Fitting a nanobody to the Toprim domain of RecR

An exposed beta strand poses a mixed chemical problem: its backbone needs hydrogen-bond partners, while the side chains around it need shapes and charges that suit them. This site on the Toprim domain of recombination protein RecR, from Hydrogenovibrio crunogenus, has a strand bearing aromatic rings, flanked by helices that mix greasy and charged residues.

Target sequence: DQLCIVETPTDVVAIEQSGIYKGQYFVLMGHLSPIDGIGPDELGLPILRDRLAQGEIQELILATNPTVEGEATAHYIQQMAIEFNISVTRLAQGIP

Starting nanobody: EVQLVESGGGVVQPGGSLRLSCAASGFPLSDADNYWYRQAAGIERELIASISIGGKTKYVDSVKGRFTISRDNSENTMYLQMNSLRAEDTGLYYCASILSVRVRGRRIDYAYWGQGTLVTVSS

Predicted complex (target, then binder):
């Protein structure tokens, strides 16, 4: 199965409009932000890690926004996914 | 709109008890995996208890036997019963939910967080 990681519900709408992606979504409802004090725990990334550990996801698609915060979030999730041998793809566009 | 609101925090002596509540609006807790986290000053936020959609509970070792997570679907509220409280249990307690929905046959998970309720254990 494929799992697409996005920051907001609006991002789901944008990706669905392409008609190409057929997989599942995980909506973070935010992004990493050291200035706002939002680290991996505050963003709920341990919960995502537990989901990945179940072995049902073979491809992880990182569709966070093309911002400093979105890239940092994608990088952290990519590093987290390494231990599960999951194929990771980073989408360059998260703008609707 | 979706909200998680914690309540029930306060000041208690060591050995005492508190019951925290997490009231959800905008979605049924029965459709979500639900979690309690805590954060002491200067320390990373720690998962301490969870209850799955199917009702399976898990606890970290430091709270096992002292804390009980539960869910009342008719009140759409999750609870954390905290007994035998210790000074090291002091901190902000947060509830969190992963809501899973299906839209046109596709699973979408949403992560929601409360704002926290303070628990102080001091003599």
């Amino acid at each position: 199965d494929q799992l697409c990681i996005v920051e907001t519900p609006t991002d789901v709408v944008a990706i669905e409009q392409s008609g190409i992606y057929k997989g599942q979504y995980f909506v973070l409802m935010g992004h990493l932000s050291p200035i706002d004090g939002i680290g991996p725990d505050e963003l709920g990334l341990p919960i995502l890690r537990d989901r990945l550990a179940q072995g049902e996801i073979q491809e992880l698609i990182l569709a966070t926004n093309p911002t400093v915060e979105g890239e940092a979030t994608a990088h952290y999730i990519q590093q987290m996914a390494i231990e599960f041998n999951i194929s990771v793809t980073r989408l360059a566009q998260g703008i609707p | 709109e979706v909200q998680l609101v914690e309540s029930g925090g306060g000041v208690v002596q060591p050995g005492g008890s508190l019951r925290l509540s997490c009231a959800a609006s905008g979605f049924p807790l029965s459709d979500a995996d639900n979690y309690w986290y805590r954060q002491a000053a200067g320390i990373e936020r720690e998962l301490i208890a969870s209850i799955s959609i199917g009702g399976k509970t898990k606890y970290v070792d430091s709270v096992k036997g002292r804390f009980t997570i539960s869910r009342d679907n008719s009140e759409n509220t999750m609870y954390l019963q905290m007994n035998s409280l210790r000074a090291e249990d002091t901190g902000l307690y947060y509830c969190a939910s992963i809501l899973s929905v299906r839209v046109r046959g596709r699973r979408i998970d949403y992560a929601y967080w409360g704002q926290g309720t303070l628990v102080t254990v001091s003599s």

Every effect described here, like every structure, comes from a computer prediction of the interface rather than a measurement. Residues are numbered sequentially along each chain, not by an antibody scheme.

At the start, the binder's CDR3 loop lies along the strand, with Arg107, Asp109 and Ala111 making backbone hydrogen bonds to target Tyr25 and Val27. Binder Arg104 and Arg106 form salt bridges with target Glu16, while binder Tyr35, Tyr37 and Ile98 cover target Ile47. Each round edits the incumbent, the best design so far.

1. Problem: Binder Ile98 rests against target Phe26 and Ile47, and binder Tyr110 against target Pro9 and Val27. What does I98L/Y110F do? Solution: Predicted affinity is about the same, and the start remains the incumbent. Leu98 keeps both partners, while Phe110 keeps only target Val27. Binder Arg104 also loses its salt bridge, which suggests that this pairing is dispensable.

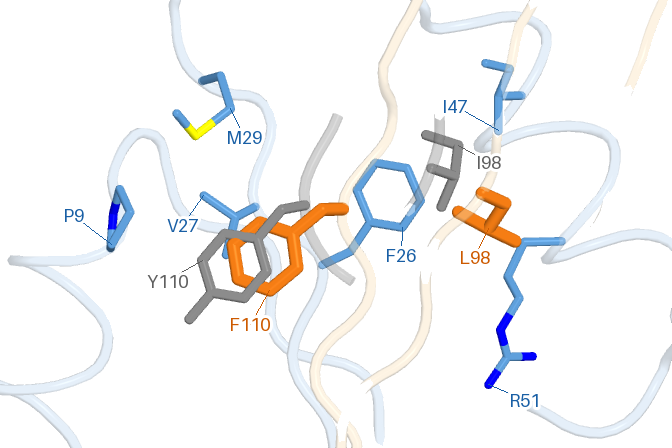
I98L and Y110F near target Pro9, Phe26, Val27 and Ile47, with old side chains gray, new ones orange and target residues blue. Only one of the repeated predictions is pictured each time, with dashes for its possible hydrogen bonds; the text goes by what most predictions agree on, which may be fewer bonds.

2. Problem: Binder Ile98 touches target Phe26 and Ile47, and binder Ile108 touches target Tyr25. How does I98V/I108L fare? Solution: It is predicted to bind worse and is dropped. No reliable model of the complex emerges, so contacts cannot show whether the shorter residue at 98 or the shifted branch at 108 is responsible.

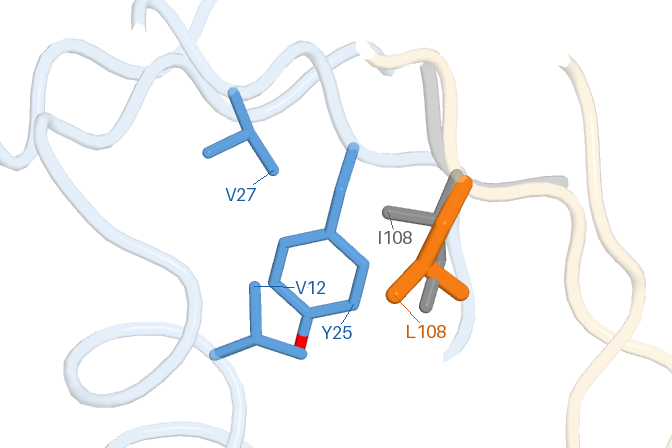
I108L beside target Val12, Tyr25 and Val27.

3. Problem: Binder Arg106 pairs with target Glu16 and touches target Tyr21 and Lys22. Binder Arg107 meets target Gln24, Arg51 and the Tyr25 backbone. What follows from R106Y/R107S? Solution: Predicted binding is weaker, so the incumbent stays. Both positive charges are gone, but the binder's placement is too uncertain to identify a cause.

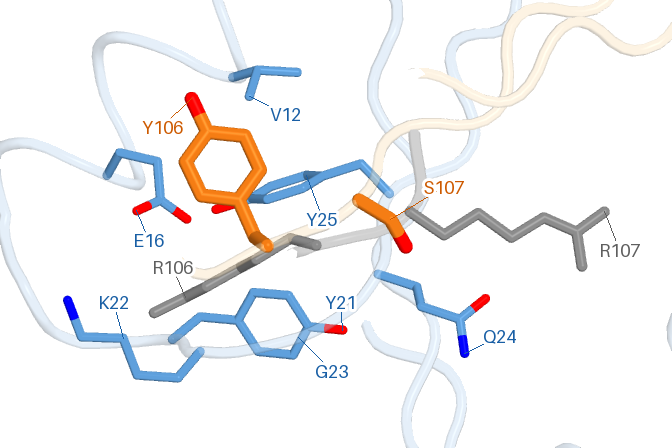
R106Y and R107S near target Glu16, Lys22, Gln24 and Tyr25.

4. Problem: Binder Lys56, in CDR2, has no lasting target contact, whereas Tyr110 meets target Pro9 and Val27. What about K56S/Y110F? Solution: Predicted affinity hardly moves, and neither edit is kept. Ser56 also lacks a steady partner, and Phe110 retains both neighbours, so the tyrosine hydroxyl appears to add little.

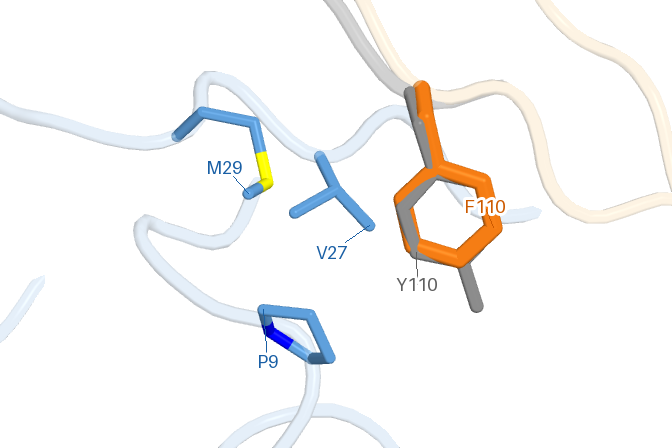
Y110F with target Pro9, Val27 and Met29.

5. Problem: Binder Ile108 leans on target Tyr25, and binder Ala111 bonds to the backbone of target Val27. What does I108V/A111P change? Solution: This variant is predicted to bind far better and becomes the incumbent. Val108 touches target Val12 as well as Tyr25. Pro111, which has no amide hydrogen, gives up the backbone bond and sits against target Phe26. Binder framework residues Tyr37 and Leu47 gain contacts with target Asp50. Proline may stiffen the loop in a useful shape, though neither edit is tested alone.

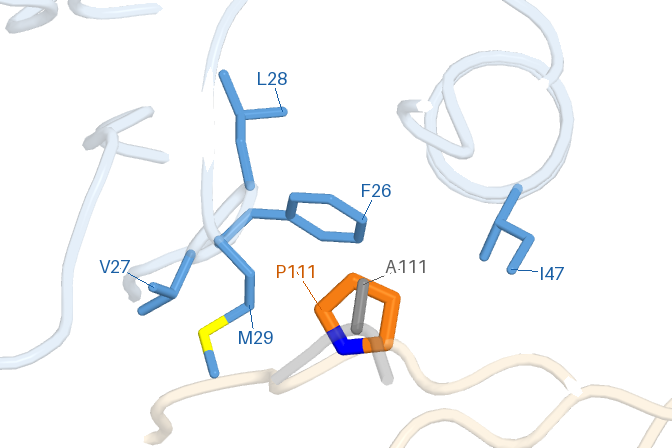
A111P among target Phe26, Val27, Met29 and Ile47.

6. Problem: Besides pairing with the strand, binder Asp109 touches target Phe26 and forms a salt bridge with target Arg51. Binder Tyr110 covers target Pro9 and Val27. How does D109Q/Y110F compare? Solution: Predicted binding is similar, and the incumbent stands. Gln109 keeps the backbone bonds and hydrogen-bonds to target Arg51, while Phe110 adds target Met29. A negative charge at 109 seems optional.

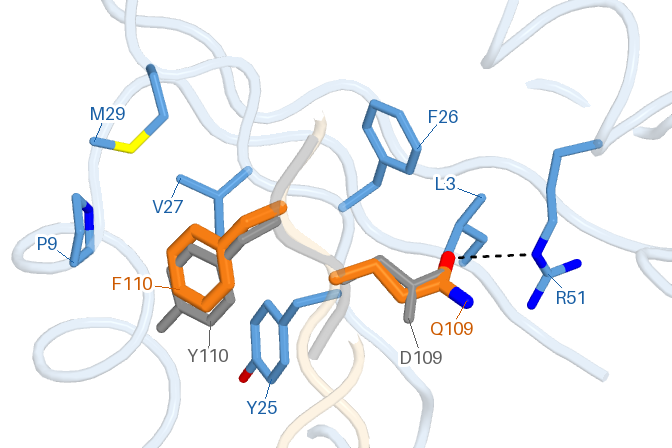
D109Q and Y110F near target Phe26, Val27, Met29 and Arg51.

7. Problem: Binder Val103 only grazes target Glu16, while binder Asp109 engages the strand and target Arg51. What comes of V103F/D109L? Solution: Predicted affinity is higher, and both edits carry forward. Phe103 spreads over target Val12, Val13 and Glu16. Leu109 preserves the strand pairing and lies against target Phe26 and Arg51, without a salt bridge. Burying the helix's valines under a ring is a plausible source of the gain, although the edits arrive together.

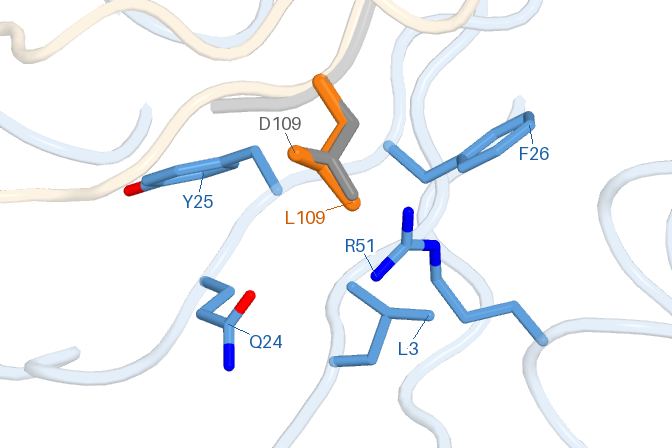
D109L beside target Tyr25, Phe26 and Arg51.

8. Problem: Binder Tyr110 now rests on target Val27 and Met29, and binder Pro111 on target Phe26. What happens with Y110I/P111V? Solution: The result is a far poorer predicted binder and is discarded. Both positions keep their partners and Val111 adds target Ile47, though binder Tyr37 leaves target Pro46. These contacts hardly explain so large a drop; losing proline's rigidity may contribute.

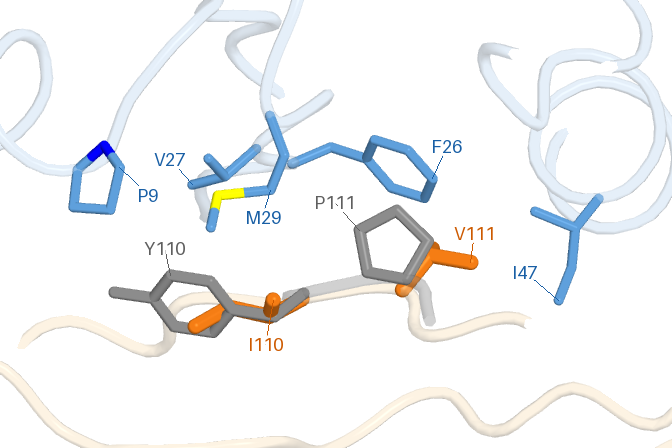
Y110I and P111V near target Phe26, Val27, Met29 and Ile47.

9. Problem: Binder Ala96 touches target Ile47, and binder Arg106 lies along target Lys22 and Tyr25 while pairing with Glu16. How does A96L/R106V fare? Solution: Predicted binding is far weaker, and the incumbent remains. The complex cannot be modelled with confidence. Leucine could crowd a space sized for alanine, or branched valine could distort the loop, but both ideas are conjecture.

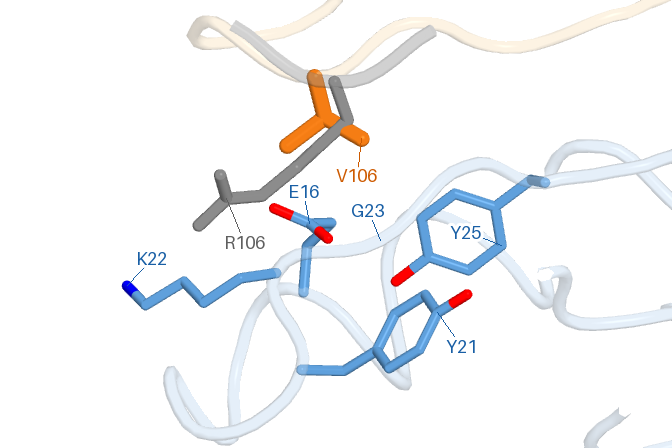
R106V with target Glu16, Lys22 and Tyr25.

10. Problem: Binder Arg104 just brushes target Glu16, and binder Val108 contacts target Val12 and Tyr25. What does R104Y/V108L do? Solution: Predicted affinity is lower, so both edits are dropped. Tyr104 settles on target Glu16 and Leu108 adds target Val27, but binder Phe103 loses target Glu16 and binder Tyr37 loses target Pro46. Both variants carrying Leu108 fall behind, hinting that it fits poorly, though each includes another edit.

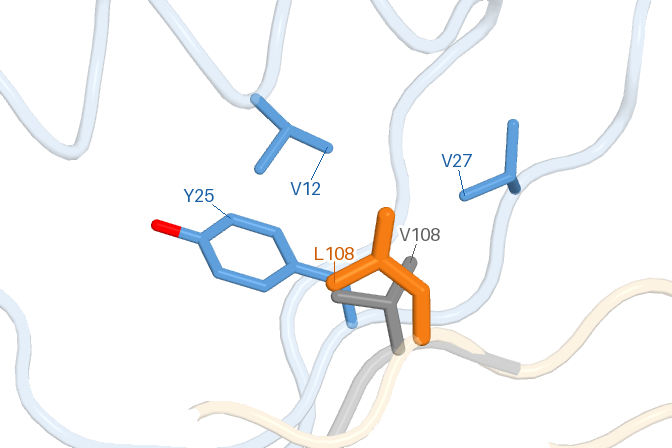
V108L beside target Val12, Tyr25 and Val27.

11. Problem: Binder Phe103 covers target Val12, Val13 and Glu16, and binder Arg106 meets target Glu16, Lys22 and Tyr25. What is the effect of F103L/R106A? Solution: The variant is predicted to bind about as well, leaving the incumbent in place. Leu103 touches only target Val12, and Ala106 only target Tyr25. The reduced contacts do not explain the tie, but the salt bridge from 106 looks nonessential.

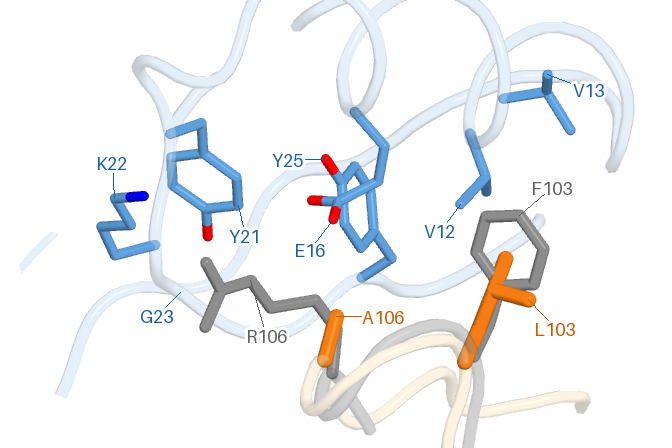
F103L and R106A near target Val12, Val13, Glu16 and Tyr25.

12. Problem: Binder Arg106 spans target Glu16, Lys22 and Tyr25, while binder Tyr110 sits on target Val27 and Met29. What about R106Y/Y110L? Solution: It is predicted to bind far worse and is set aside. There is no dependable structure to inspect. Round 3 also pairs Tyr106 with an uncertain placement, so suspicion falls on that ring.

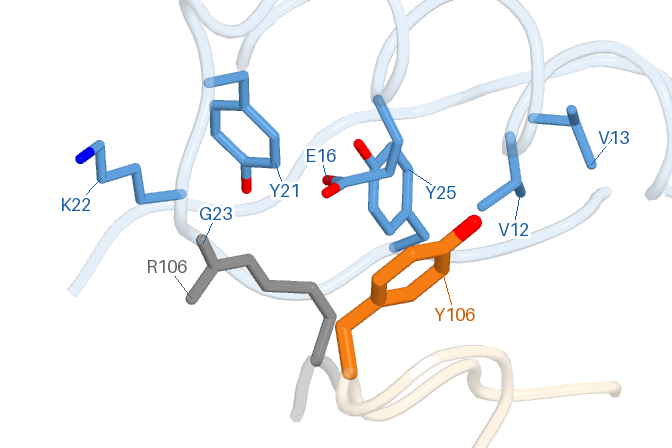
R106Y among target Val12, Glu16, Lys22 and Tyr25.

13. Problem: Binder Lys56 has no regular partner, and Leu109 pairs with the strand while touching target Phe26 and Arg51. How does K56G/L109E compare? Solution: Predicted affinity is essentially unchanged, as is the incumbent. Gly56 makes no steady contact. Glu109 keeps leucine's contacts and restores a salt bridge with target Arg51, whose benefit may be offset by the cost of stripping water from the charges.

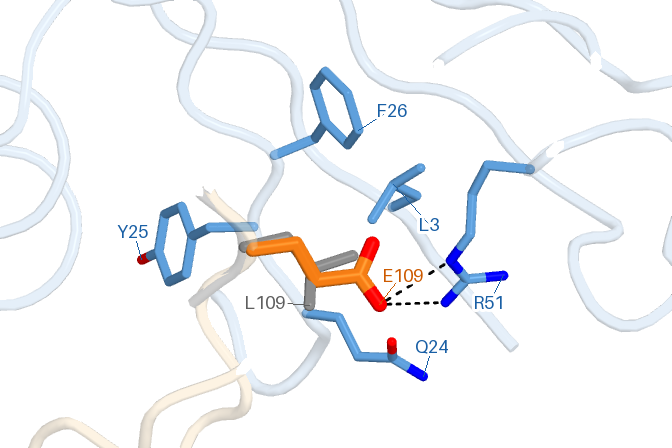
L109E with target Tyr25, Phe26 and Arg51.

14. Problem: Binder Arg107 contacts target Gln24 and the Tyr25 backbone, and binder Tyr110 contacts target Val27 and Met29. What follows from R107F/Y110L? Solution: Predicted binding stays level, and neither edit is adopted. Both replacements keep those contacts, and binder Tyr112 gains target Met29. Position 110 apparently needs no ring, which points further toward Tyr106 as the trouble in round 12.

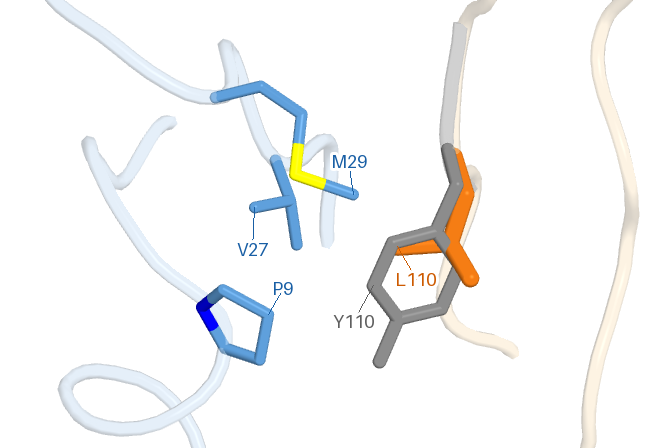
Y110L beside target Pro9, Val27 and Met29.

15. Problem: Binder Asp33, in CDR1, forms a salt bridge with target Arg51, as binder Arg106 does with target Glu16. What does D33E/R106Q change? Solution: This is a comparable predicted binder, so the incumbent holds. Glu33 has no consistent contact, while Gln106 still lies along target Lys22 and Tyr25. Both bridges disappear, suggesting that neither carries much weight.

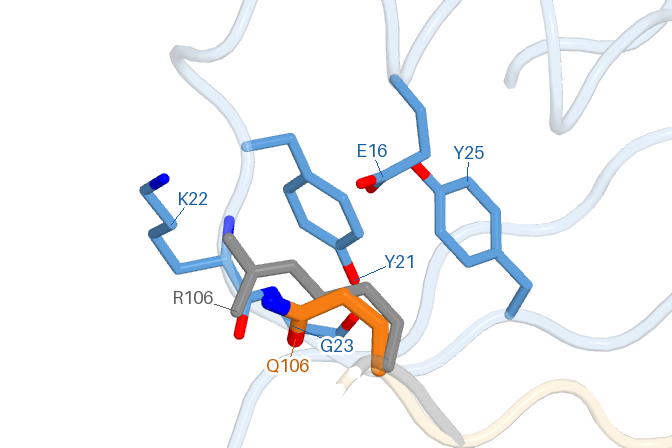
R106Q near target Glu16, Lys22 and Tyr25.

16. Problem: Binder Phe103 lies over target Val12, Val13 and Glu16, and binder Arg107 meets target Gln24 and Tyr25. What happens with F103W/R107P? Solution: Predicted affinity is lower, and the pair is rejected. Trp103 loses target Val12, while Pro107 retains both the packing and the backbone bond. The larger ring may sit awkwardly on the helix, or proline may strain the loop here.

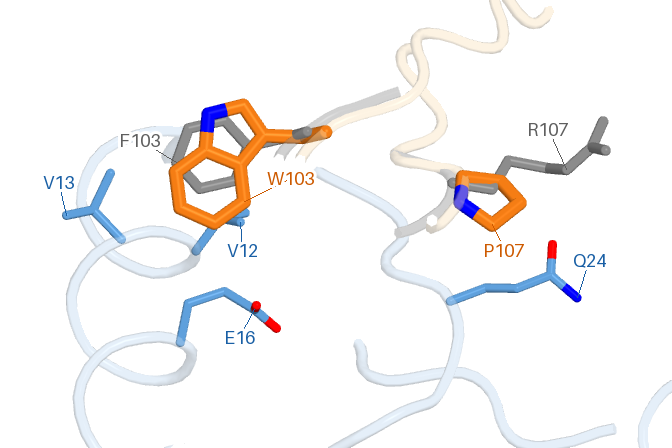
F103W and R107P with target Val12, Val13, Glu16 and Gln24.

17. Problem: Binder Ile98 now touches only target Ile47, while binder Phe103 contacts target Val12, Val13 and Glu16. How does I98L/F103Y fare? Solution: Predicted binding is stronger, making this the incumbent. Leu98 reaches target Phe26 as well as Ile47, and Tyr103 keeps the helix contacts. Binder Trp113 gains a hydrogen bond to the backbone of target Asp41, while Leu109 leaves target Arg51. Leucine may fill its space better, or the hydroxyl may suit the polar surroundings of Glu16. Since I98L is part of a tie in round 1, any benefit from it may depend on context.

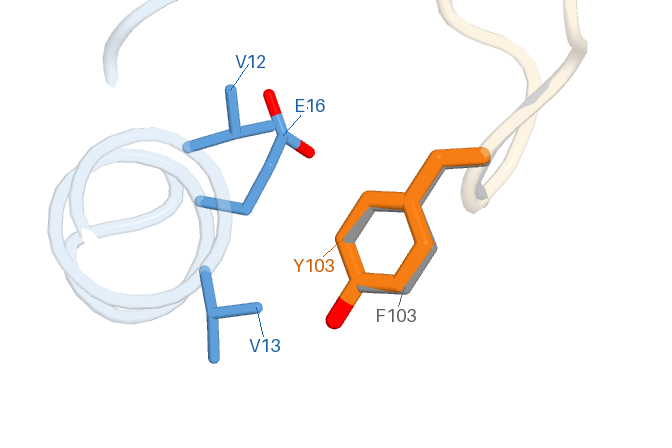
F103Y beside target Val12, Val13 and Glu16.

18. Problem: Binder Arg107 and Leu109 both pair with the strand, touching target Gln24 and Phe26 respectively. What comes of R107N/L109V? Solution: It is a poorer predicted binder, and the incumbent stays. The new residues keep those contacts, though binder Trp113 loses its bond to target Asp41. Shorter side chains may bury less surface, but the local contacts offer no clear explanation.

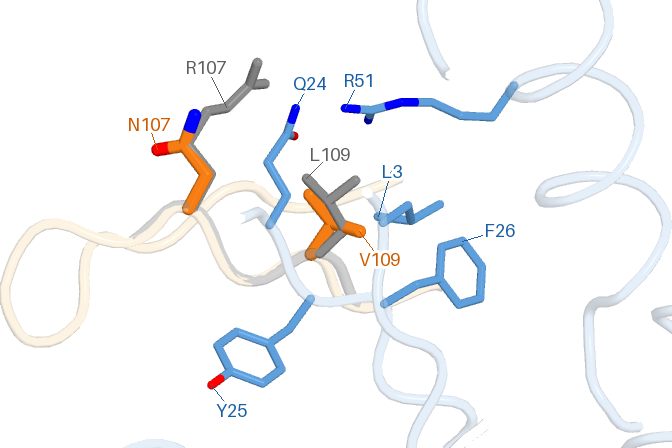
R107N and L109V near target Gln24, Tyr25, Phe26 and Arg51.

19. Problem: Binder Arg106 pairs with target Glu16 and touches target Lys22 and Tyr25. Binder Arg107 meets target Gln24 and Tyr25, close to Arg51. What does R106L/R107M do? Solution: Predicted affinity is far lower, and neither edit survives. Leu106 touches target Glu16 and Tyr25 without a salt bridge, Met107 keeps its strand contacts, and binder Tyr103 loses target Val13. Because alanine and glutamine are tolerated at 106, the missing bridge seems an insufficient cause. A bulky, greasy group beside the target's glutamate may be the difficulty.

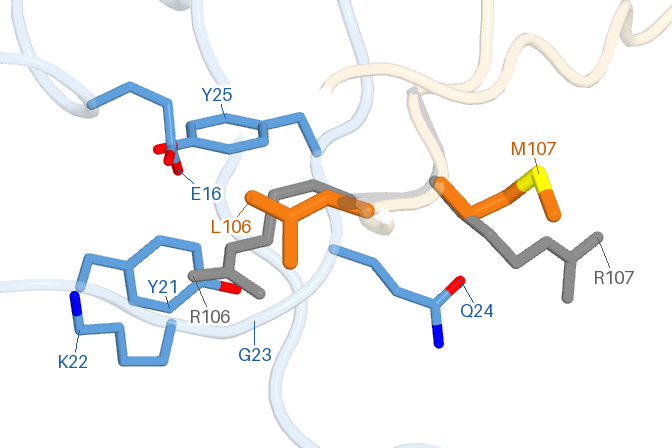
R106L and R107M among target Glu16, Lys22, Gln24 and Tyr25.

The best design overall is the round 17 variant, which carries I98L/V103Y/I108V/D109L/A111P and is predicted to bind far better than the start.

Final sequence: EVQLVESGGGVVQPGGSLRLSCAASGFPLSDADNYWYRQAAGIERELIASISIGGKTKYVDSVKGRFTISRDNSENTMYLQMNSLRAEDTGLYYCASLLSVRYRGRRVLYPYWGQGTLVTVSS

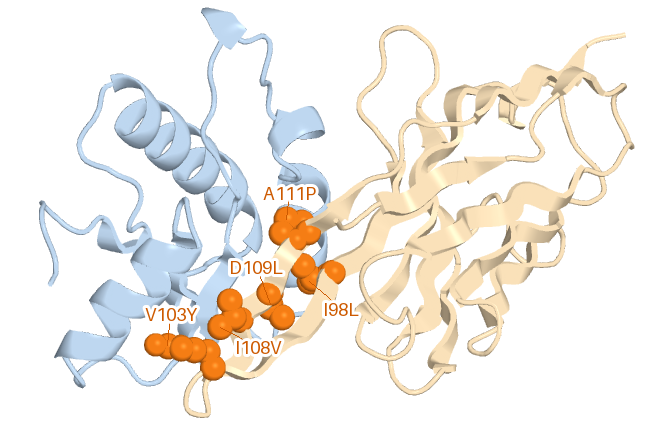
The whole final complex, with the target pale blue, the binder pale orange and side chains that differ from the start as orange spheres.

Against this target, the predictions favor a CDR3 whose backbone at 107 and 109 pairs with target Tyr25 and Val27, supported by well-sized hydrophobic side chains. The largest predicted gain comes with Val108 and Pro111 together, against target Val12, Tyr25 and Phe26. The other gains come with phenylalanine or tyrosine at 103 over the target helix, accompanied by leucine at 109 and then at 98. Position 110 accepts tyrosine, phenylalanine or leucine. Beyond the loop, binder Tyr37 and Trp113 cover target Pro46 and Ile47.

Individual salt bridges appear to matter less. Binder position 109 tolerates acidic residues, glutamine or leucine, and 106 tolerates arginine, glutamine or alanine. The predictions argue chiefly against tyrosine, valine or leucine at 106 and against leucine at 108. Single variants also counsel caution about enlarging Ala96, replacing Pro111, or using tryptophan at 103, valine at 109, or proline or asparagine at 107. Because every edit comes paired with another, each of these preferences remains an inference.